# Reshaping an antibody against EagT6

Let us begin with a tryptophan. It sits on a strand of effector EagT6, from Pseudomonas aeruginosa, where loops from both chains of our antibody Fv meet it.

Here is the target: MTLYRLHEADLEIPDAWQDQSINIFKLPASGPAREASFVISRDASQGDAPFADYVARQLENAEKQLPGFKLHKRWDINIHGHAAVLLDYQWQREGRDLMLRQVFIERRPAVLITTLTTTPADLPHHEPAWKQAMQTLVPRPTPS

And the starting antibody: VH: EVTLKESGPALVKPTQTLTLTCTFSGFSLDELFIRIGWIRQPPGKALEWLANIQSYDKKHYNPSLKNRLTISKDTSKNQVVLTMTNMDPVDTATYYCARFTIDESDVWGQGTMVTVSS VL: DIQMTQSPSSLSASVGDRVTITCLASEDISEGLAWYQQKPGKAPKLLIYAADDLESGVPSRFSGSGSGTDYTLTISSLQPEDFATYYCQQEFTSRGTFGGGTKVEIK

That tryptophan is Trp75. Antibody residues are always labelled heavy or light, and all others belong to the target. Numbering runs sequentially along each chain and follows no antibody scheme. Every structure and binding effect here is computed, and none is an experimental result. Each variant is built on, and compared with, the best design so far, which we call the incumbent.

## Phenylalanine in place of heavy Glu31, threonine of heavy Leu32, arginine of heavy Lys58, leucine of light Phe92

Heavy Glu31 grazes Gln135, while heavy Leu32 rests against Ile79 and Gln135. Heavy Lys58 lies along Asp76 to Asn78, and light Phe92 covers Leu71 to Arg74.

The predicted effect is negative, so we keep the starting design. The variant cannot be placed reliably on the target, which leaves no contacts to interpret and no single substitution to blame.

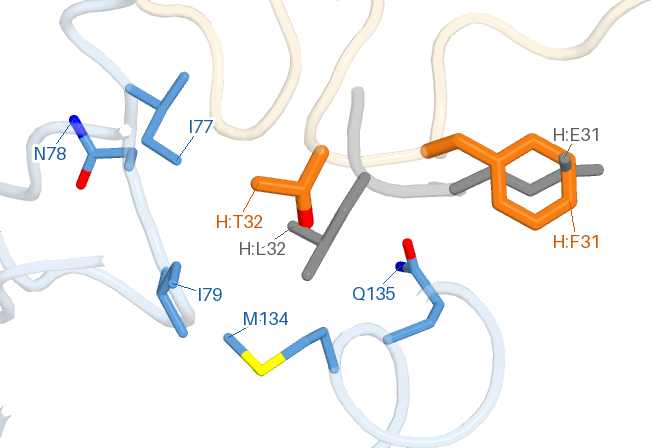
Threonine in place of heavy Leu32 and phenylalanine of heavy Glu31, near Ile79 and Gln135, with old side chains gray, new ones orange and target residues blue. Only one of the repeated predictions is pictured each time, with dashes for its possible hydrogen bonds; the text follows the consensus of the predictions, so the two can differ.

## Asparagine in place of heavy Tyr56, aspartate of light Glu31

Heavy Tyr56, in CDR-H2, lies across Asn78, Ile79 and His80, hydrogen bonding to the histidine. Light Glu31, in CDR-L1, forms a salt bridge with Lys70.

Computed binding is about the same, and the incumbent stays. The asparagine reaches only Asn78, bonding to its backbone, and the aspartate merely brushes Lys70 and Leu71. New contacts elsewhere, including heavy Phe100 against Trp75, may offset the losses.

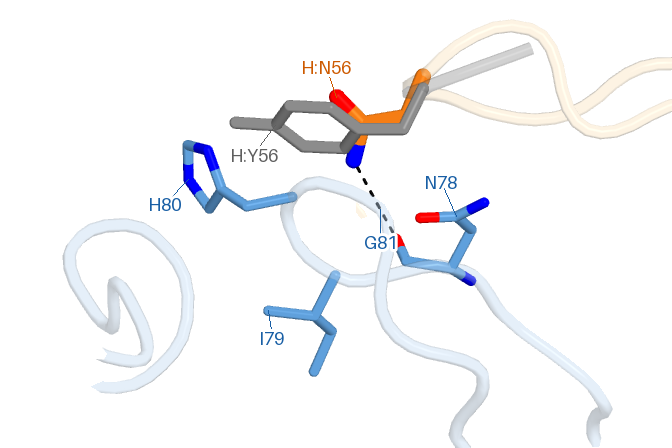
Asparagine in place of heavy Tyr56, with Asn78 and His80.

## Isoleucine in place of heavy Tyr56, tryptophan of heavy Ile102

Heavy Tyr56 supplies the His80 hydrogen bond. Heavy Ile102, in CDR-H3, nestles among Lys73, Trp75, Leu86 and Arg101.

This pair is predicted to impair binding. The tryptophan spreads widely and hydrogen bonds to Asp88, but the new isoleucine loses His80. Either change could be responsible; notice that added contacts do not guarantee a gain.

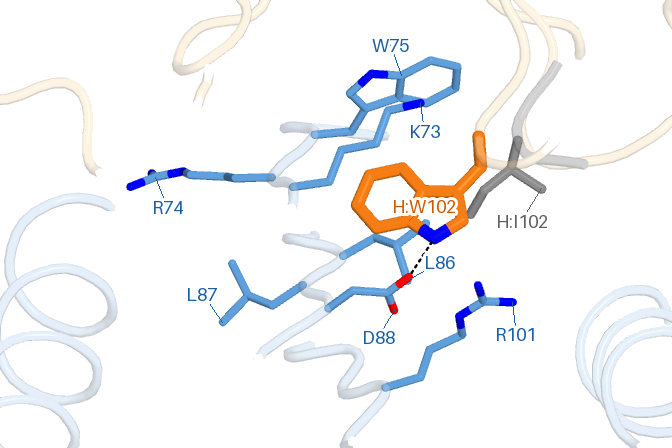
Tryptophan in place of heavy Ile102, with Trp75, Leu86 and Asp88.

## Arginine in place of heavy Gln54, asparagine of heavy Tyr56, tyrosine of heavy His60, aspartate of light Glu31

Heavy Gln54 bonds to the backbone of Asp76, a residue that heavy His60 just reaches. Heavy Tyr56 holds His80, and light Glu31 pairs with Lys70.

Predicted affinity is far lower, and no dependable arrangement emerges. The asparagine and aspartate were tolerated together, so suspicion falls on the bulkier arginine and tyrosine, which may crowd the target strand.

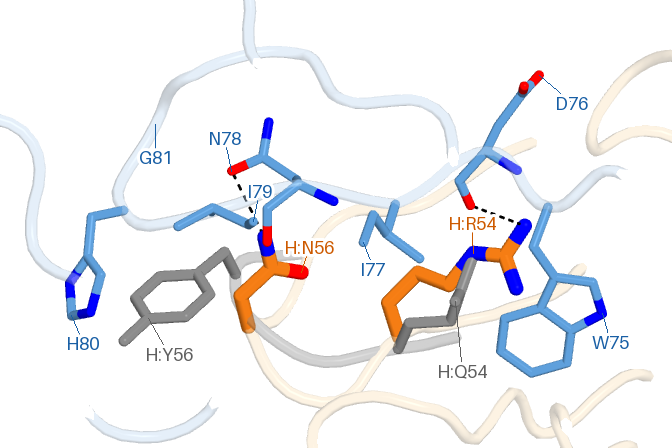
Asparagine in place of heavy Tyr56 and arginine of heavy Gln54, beside Trp75 to Gly81.

## Aspartate in place of light Glu31

Light Glu31 leans on Lys70 and pairs with its charge. Aspartate offers the same charge on a shorter side chain.

Predicted affinity is essentially unchanged, and we keep the incumbent. The salt bridge survives here, which suggests either acid can serve.

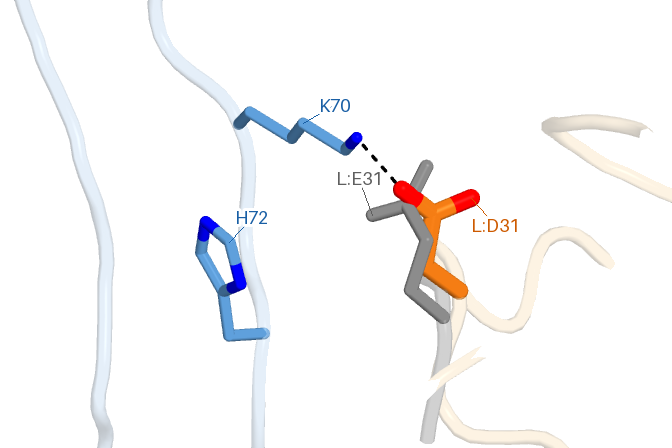
Aspartate in place of light Glu31, with Lys70 and His72.

## Asparagine in place of heavy Tyr56

Now the only change is to the ring that spans Asn78 to His80.

Computed binding goes down. Asparagine bonds to the Asn78 backbone but gives up Ile79 and His80, probably because a small amide lacks the ring's reach. Why the same loss was tolerated alongside light Asp31 remains uncertain.

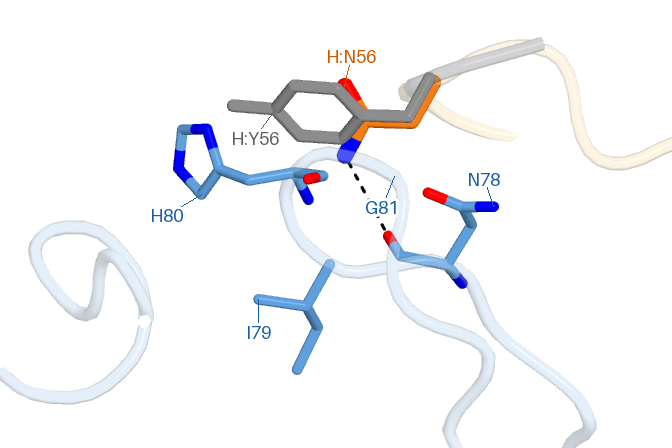
Asparagine in place of heavy Tyr56, beside Asn78, Ile79 and His80.

## Aspartate in place of light Glu31, asparagine of light Ser94

Light Glu31 is the partner of Lys70. Light Ser94, in CDR-L3, touches Trp75 and hydrogen bonds to the Asp76 backbone.

Together they are expected to enhance affinity, and this variant becomes the incumbent. Asparagine keeps both of serine's interactions, while the aspartate only skims Lys70. Since aspartate alone was neutral, asparagine is the likelier source of the gain, though the contacts do not show why.

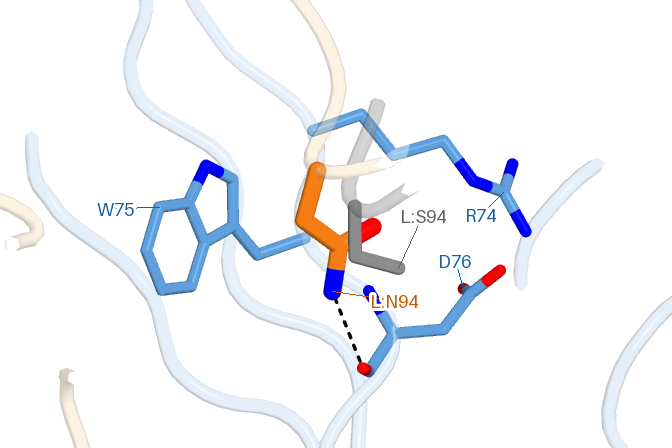
Asparagine in place of light Ser94, with Trp75 and Asp76.

## Leucine in place of heavy Ile102

In the new incumbent, heavy Ile102 sits against Lys73, Trp75 and Leu86.

The predicted effect is neutral, so isoleucine stays. Leucine keeps Lys73 and Trp75, and trades Leu86 for Arg101 and Trp130. This largely nonpolar patch seems to accept either branching pattern.

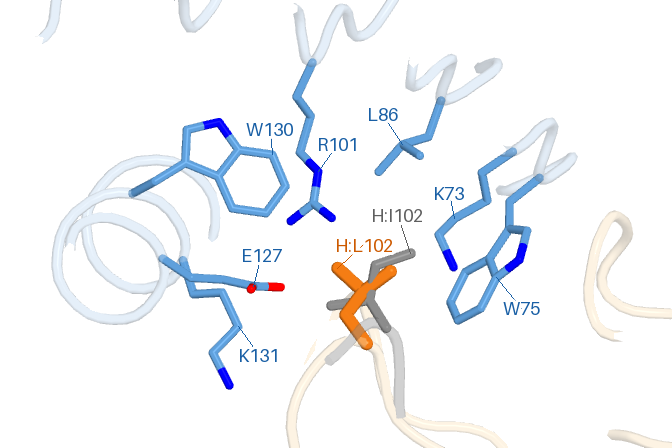
Leucine in place of heavy Ile102, with Trp75, Arg101 and Trp130.

## Serine in place of heavy Tyr56

Heavy Tyr56 currently contacts Asn78 and hydrogen bonds to His80. Serine retains a hydroxyl but has no ring.

The substitution is expected to reduce affinity. Serine touches only Asn78, so a hydroxyl apparently needs the ring to carry it as far as His80.

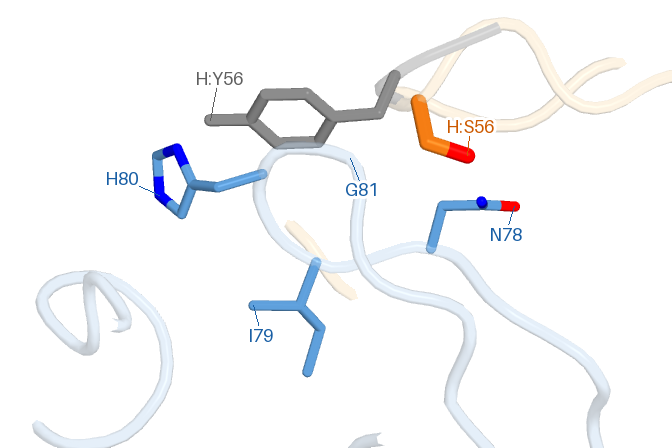
Serine in place of heavy Tyr56, with Asn78 and His80.

## Leucine in place of heavy Ser55, methionine of heavy Lys58, tyrosine of heavy Ile102, valine of light Glu91

Heavy Ser55 grazes Asn78, as light Glu91 does Lys73 and Trp75. Heavy Lys58 lies on Asp76 and Ile77, and heavy Ile102 meets Lys73, Trp75 and Leu86.

Predicted affinity is lower. Methionine keeps lysine's contacts, leucine and valine stay peripheral, and tyrosine hydrogen bonds extensively, reaching Asp88. But heavy Asp103 now also approaches Asp88. That repulsion may contribute, although we cannot separate the substitutions.

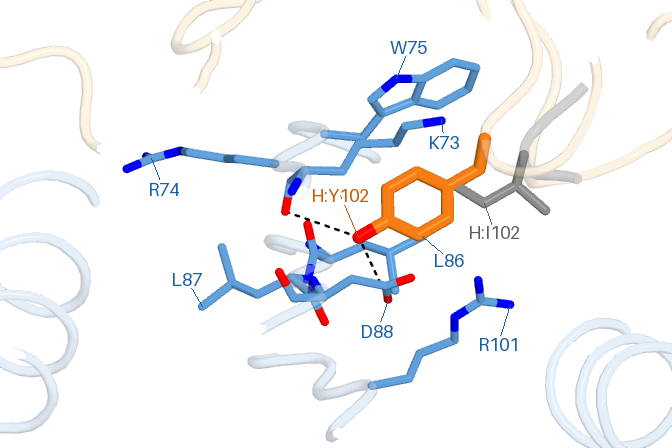
Tyrosine in place of heavy Ile102, with Lys73, Leu86 and Asp88.

## Asparagine in place of heavy Tyr56, leucine of heavy Ile102

Heavy Tyr56 engages Asn78 and His80, while heavy Ile102 adjoins Lys73, Trp75 and Leu86.

Computed binding goes down sharply. Asparagine again loses His80, and although leucine reaches Trp130, neither it nor heavy Phe33 now rests on Leu86. Loosening two patches at once may explain the size of the drop.

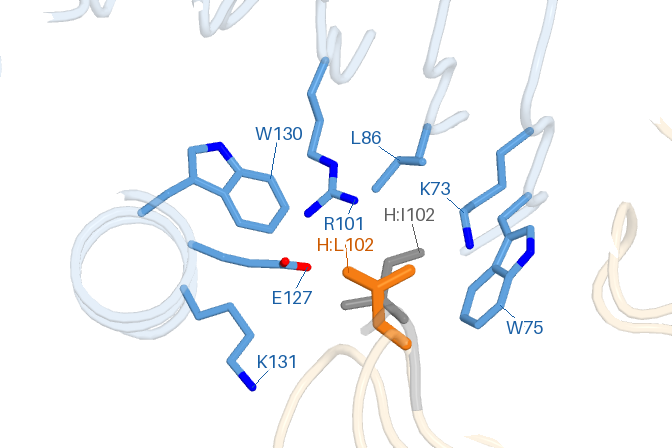
Leucine in place of heavy Ile102, with Trp75, Leu86 and Trp130.

## Tryptophan in place of heavy Phe33, alanine of heavy Ile34, asparagine of heavy Lys58, glutamate of light Asn94

Heavy Phe33, in CDR-H1, sits among the hydrophobic Ile77, Leu86, Trp130 and Met134. Heavy Ile34 brushes Trp75, heavy Lys58 covers Asp76 and Ile77, and light Asn94 engages Trp75 and the Asp76 backbone.

Here the predicted effect is negative. Tryptophan retains the hydrophobic contacts, alanine makes no lasting contact, and the new asparagine meets Ile77 and Asn78. Glutamate lands beside Asp76 just as the lysine's positive charge disappears, so repulsion is a plausible cause.

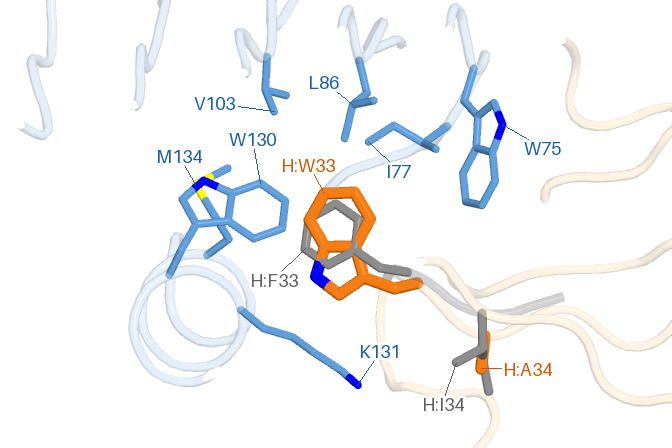
Tryptophan in place of heavy Phe33 and alanine of heavy Ile34, with Trp75, Trp130 and Met134.

## Asparagine in place of heavy Gln54, glutamine of heavy Lys58, lysine of heavy His60, leucine of light Glu91

Only heavy Lys58 has substantial contacts, with Asp76 and Ile77. Heavy Gln54 and heavy His60 skim Asp76, and light Glu91 skims Lys73 and Trp75.

The combination is predicted to impair binding severely. The modelled complex is too uncertain to tell us why.

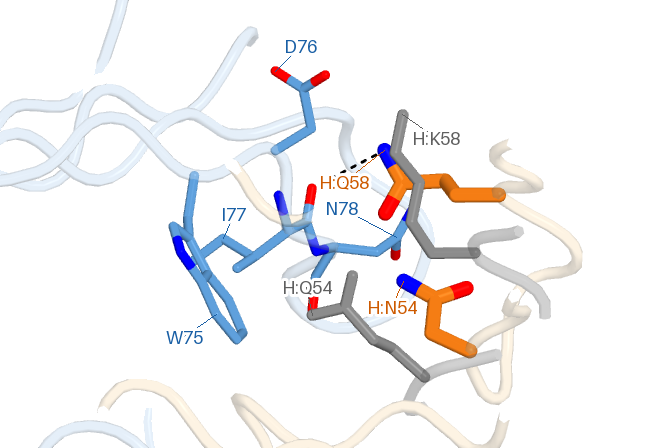
Glutamine in place of heavy Lys58 and asparagine of heavy Gln54, beside Trp75 to Asn78.

## Glycine in place of light Ser30

Light Ser30, in CDR-L1, hydrogen bonds to the Leu71 backbone and touches His72. Glycine removes its side chain.

Predicted affinity is much higher, and we have a new incumbent. Glycine itself hardly meets the target, but neighbouring light Asp31 now rests on His72 and bonds to it through its own backbone. Glycine's flexibility probably lets the loop settle differently against the strand.

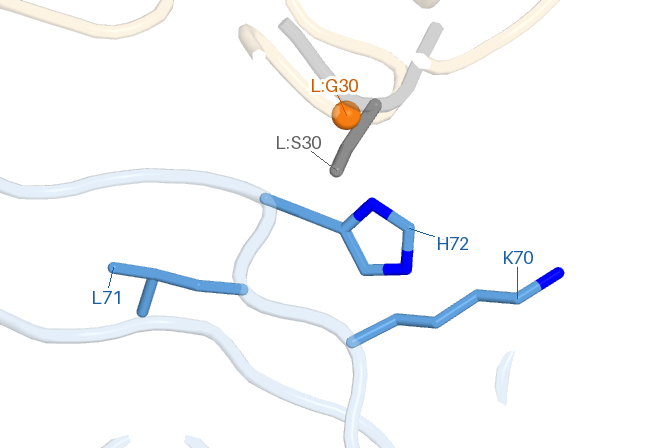
Glycine in place of light Ser30, with Leu71 and His72.

## Leucine in place of heavy Ile102, proline of heavy Ser105 and heavy Asp106, lysine of light Asp53

Heavy Ile102 now touches Lys73, Trp75, Leu86, Arg101 and Trp130. The other positions, in CDR-H3 and CDR-L2, have no consistent target contact.

Computed binding goes up slightly, and all four substitutions are carried forward. Leucine keeps those partners except Arg101, and the others remain out of contact. The prolines might stiffen the loop, but the contacts do not explain this small gain.

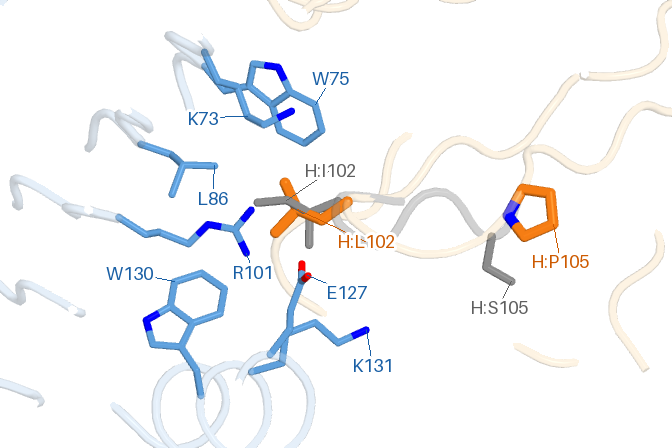
Leucine in place of heavy Ile102 and proline of heavy Ser105, with Lys73, Trp75 and Trp130.

## Serine in place of light Gly30

Light Gly30 only brushes Leu71 and His72, and serine restores the original side chain.

The predicted effect is strongly negative, so glycine stays. Serine regains its Leu71 bond and light Asp31 pairs with Lys70, but that aspartate loses His72, and light Glu91 loses its backbone bond to Trp75. This supports the idea that the loop's fit at His72 outweighs the recovered interactions.

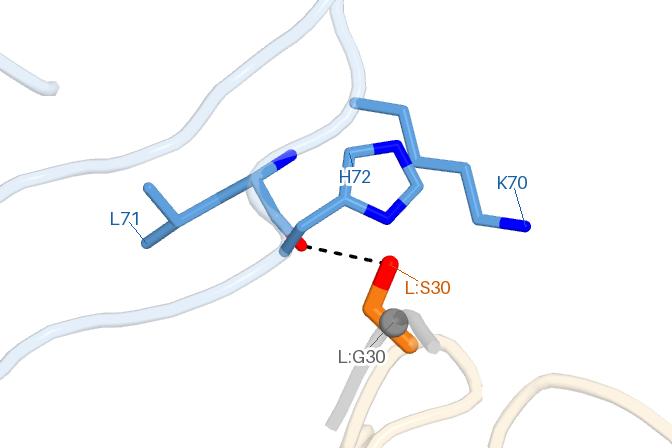
Serine in place of light Gly30, with Lys70, Leu71 and His72.

## What EagT6 wants from a binder

The best design carries heavy Leu102, Pro105 and Pro106, with light Gly30, Asp31, Lys53 and Asn94. Its predicted affinity is far higher than the starting antibody's, and its interface is confidently modelled.

Here is its sequence: VH: EVTLKESGPALVKPTQTLTLTCTFSGFSLDELFIRIGWIRQPPGKALEWLANIQSYDKKHYNPSLKNRLTISKDTSKNQVVLTMTNMDPVDTATYYCARFTLDEPPVWGQGTMVTVSS VL: DIQMTQSPSSLSASVGDRVTITCLASEDIGDGLAWYQQKPGKAPKLLIYAADKLESGVPSRFSGSGSGTDYTLTISSLQPEDFATYYCQQEFTNRGTFGGGTKVEIK

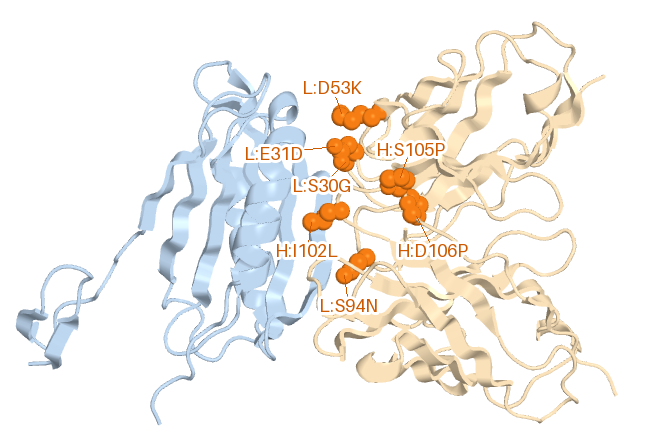
The whole final complex, with the target pale blue, the antibody pale orange and the changed side chains as orange spheres.

So what do the predictions favor? They favor a binder that follows the target strand around Trp75 with backbone hydrogen bonds. The clearest preference is glycine at light position 30, apparently so that its neighbour can engage His72. Light Phe92 covers Leu71 to Arg74, and a neutral amide suits light position 94. The Lys70 salt bridge appears dispensable.

On the heavy chain, they favor tyrosine at position 56 to reach His80, and leucine or isoleucine at 102 against Trp75. Heavy Leu32 and Phe33 supply hydrophobic contact, heavy Lys58 lies by Asp76, and heavy Asp103 pairs with Lys131, although no variant tests these alone.

The predictions argue against serine at light position 30 and against shortening heavy Tyr56. More tentatively, because these changes came with others, they discourage large aromatics at heavy position 102, an acid beside Asp76, and replacing heavy Gln54 or Lys58.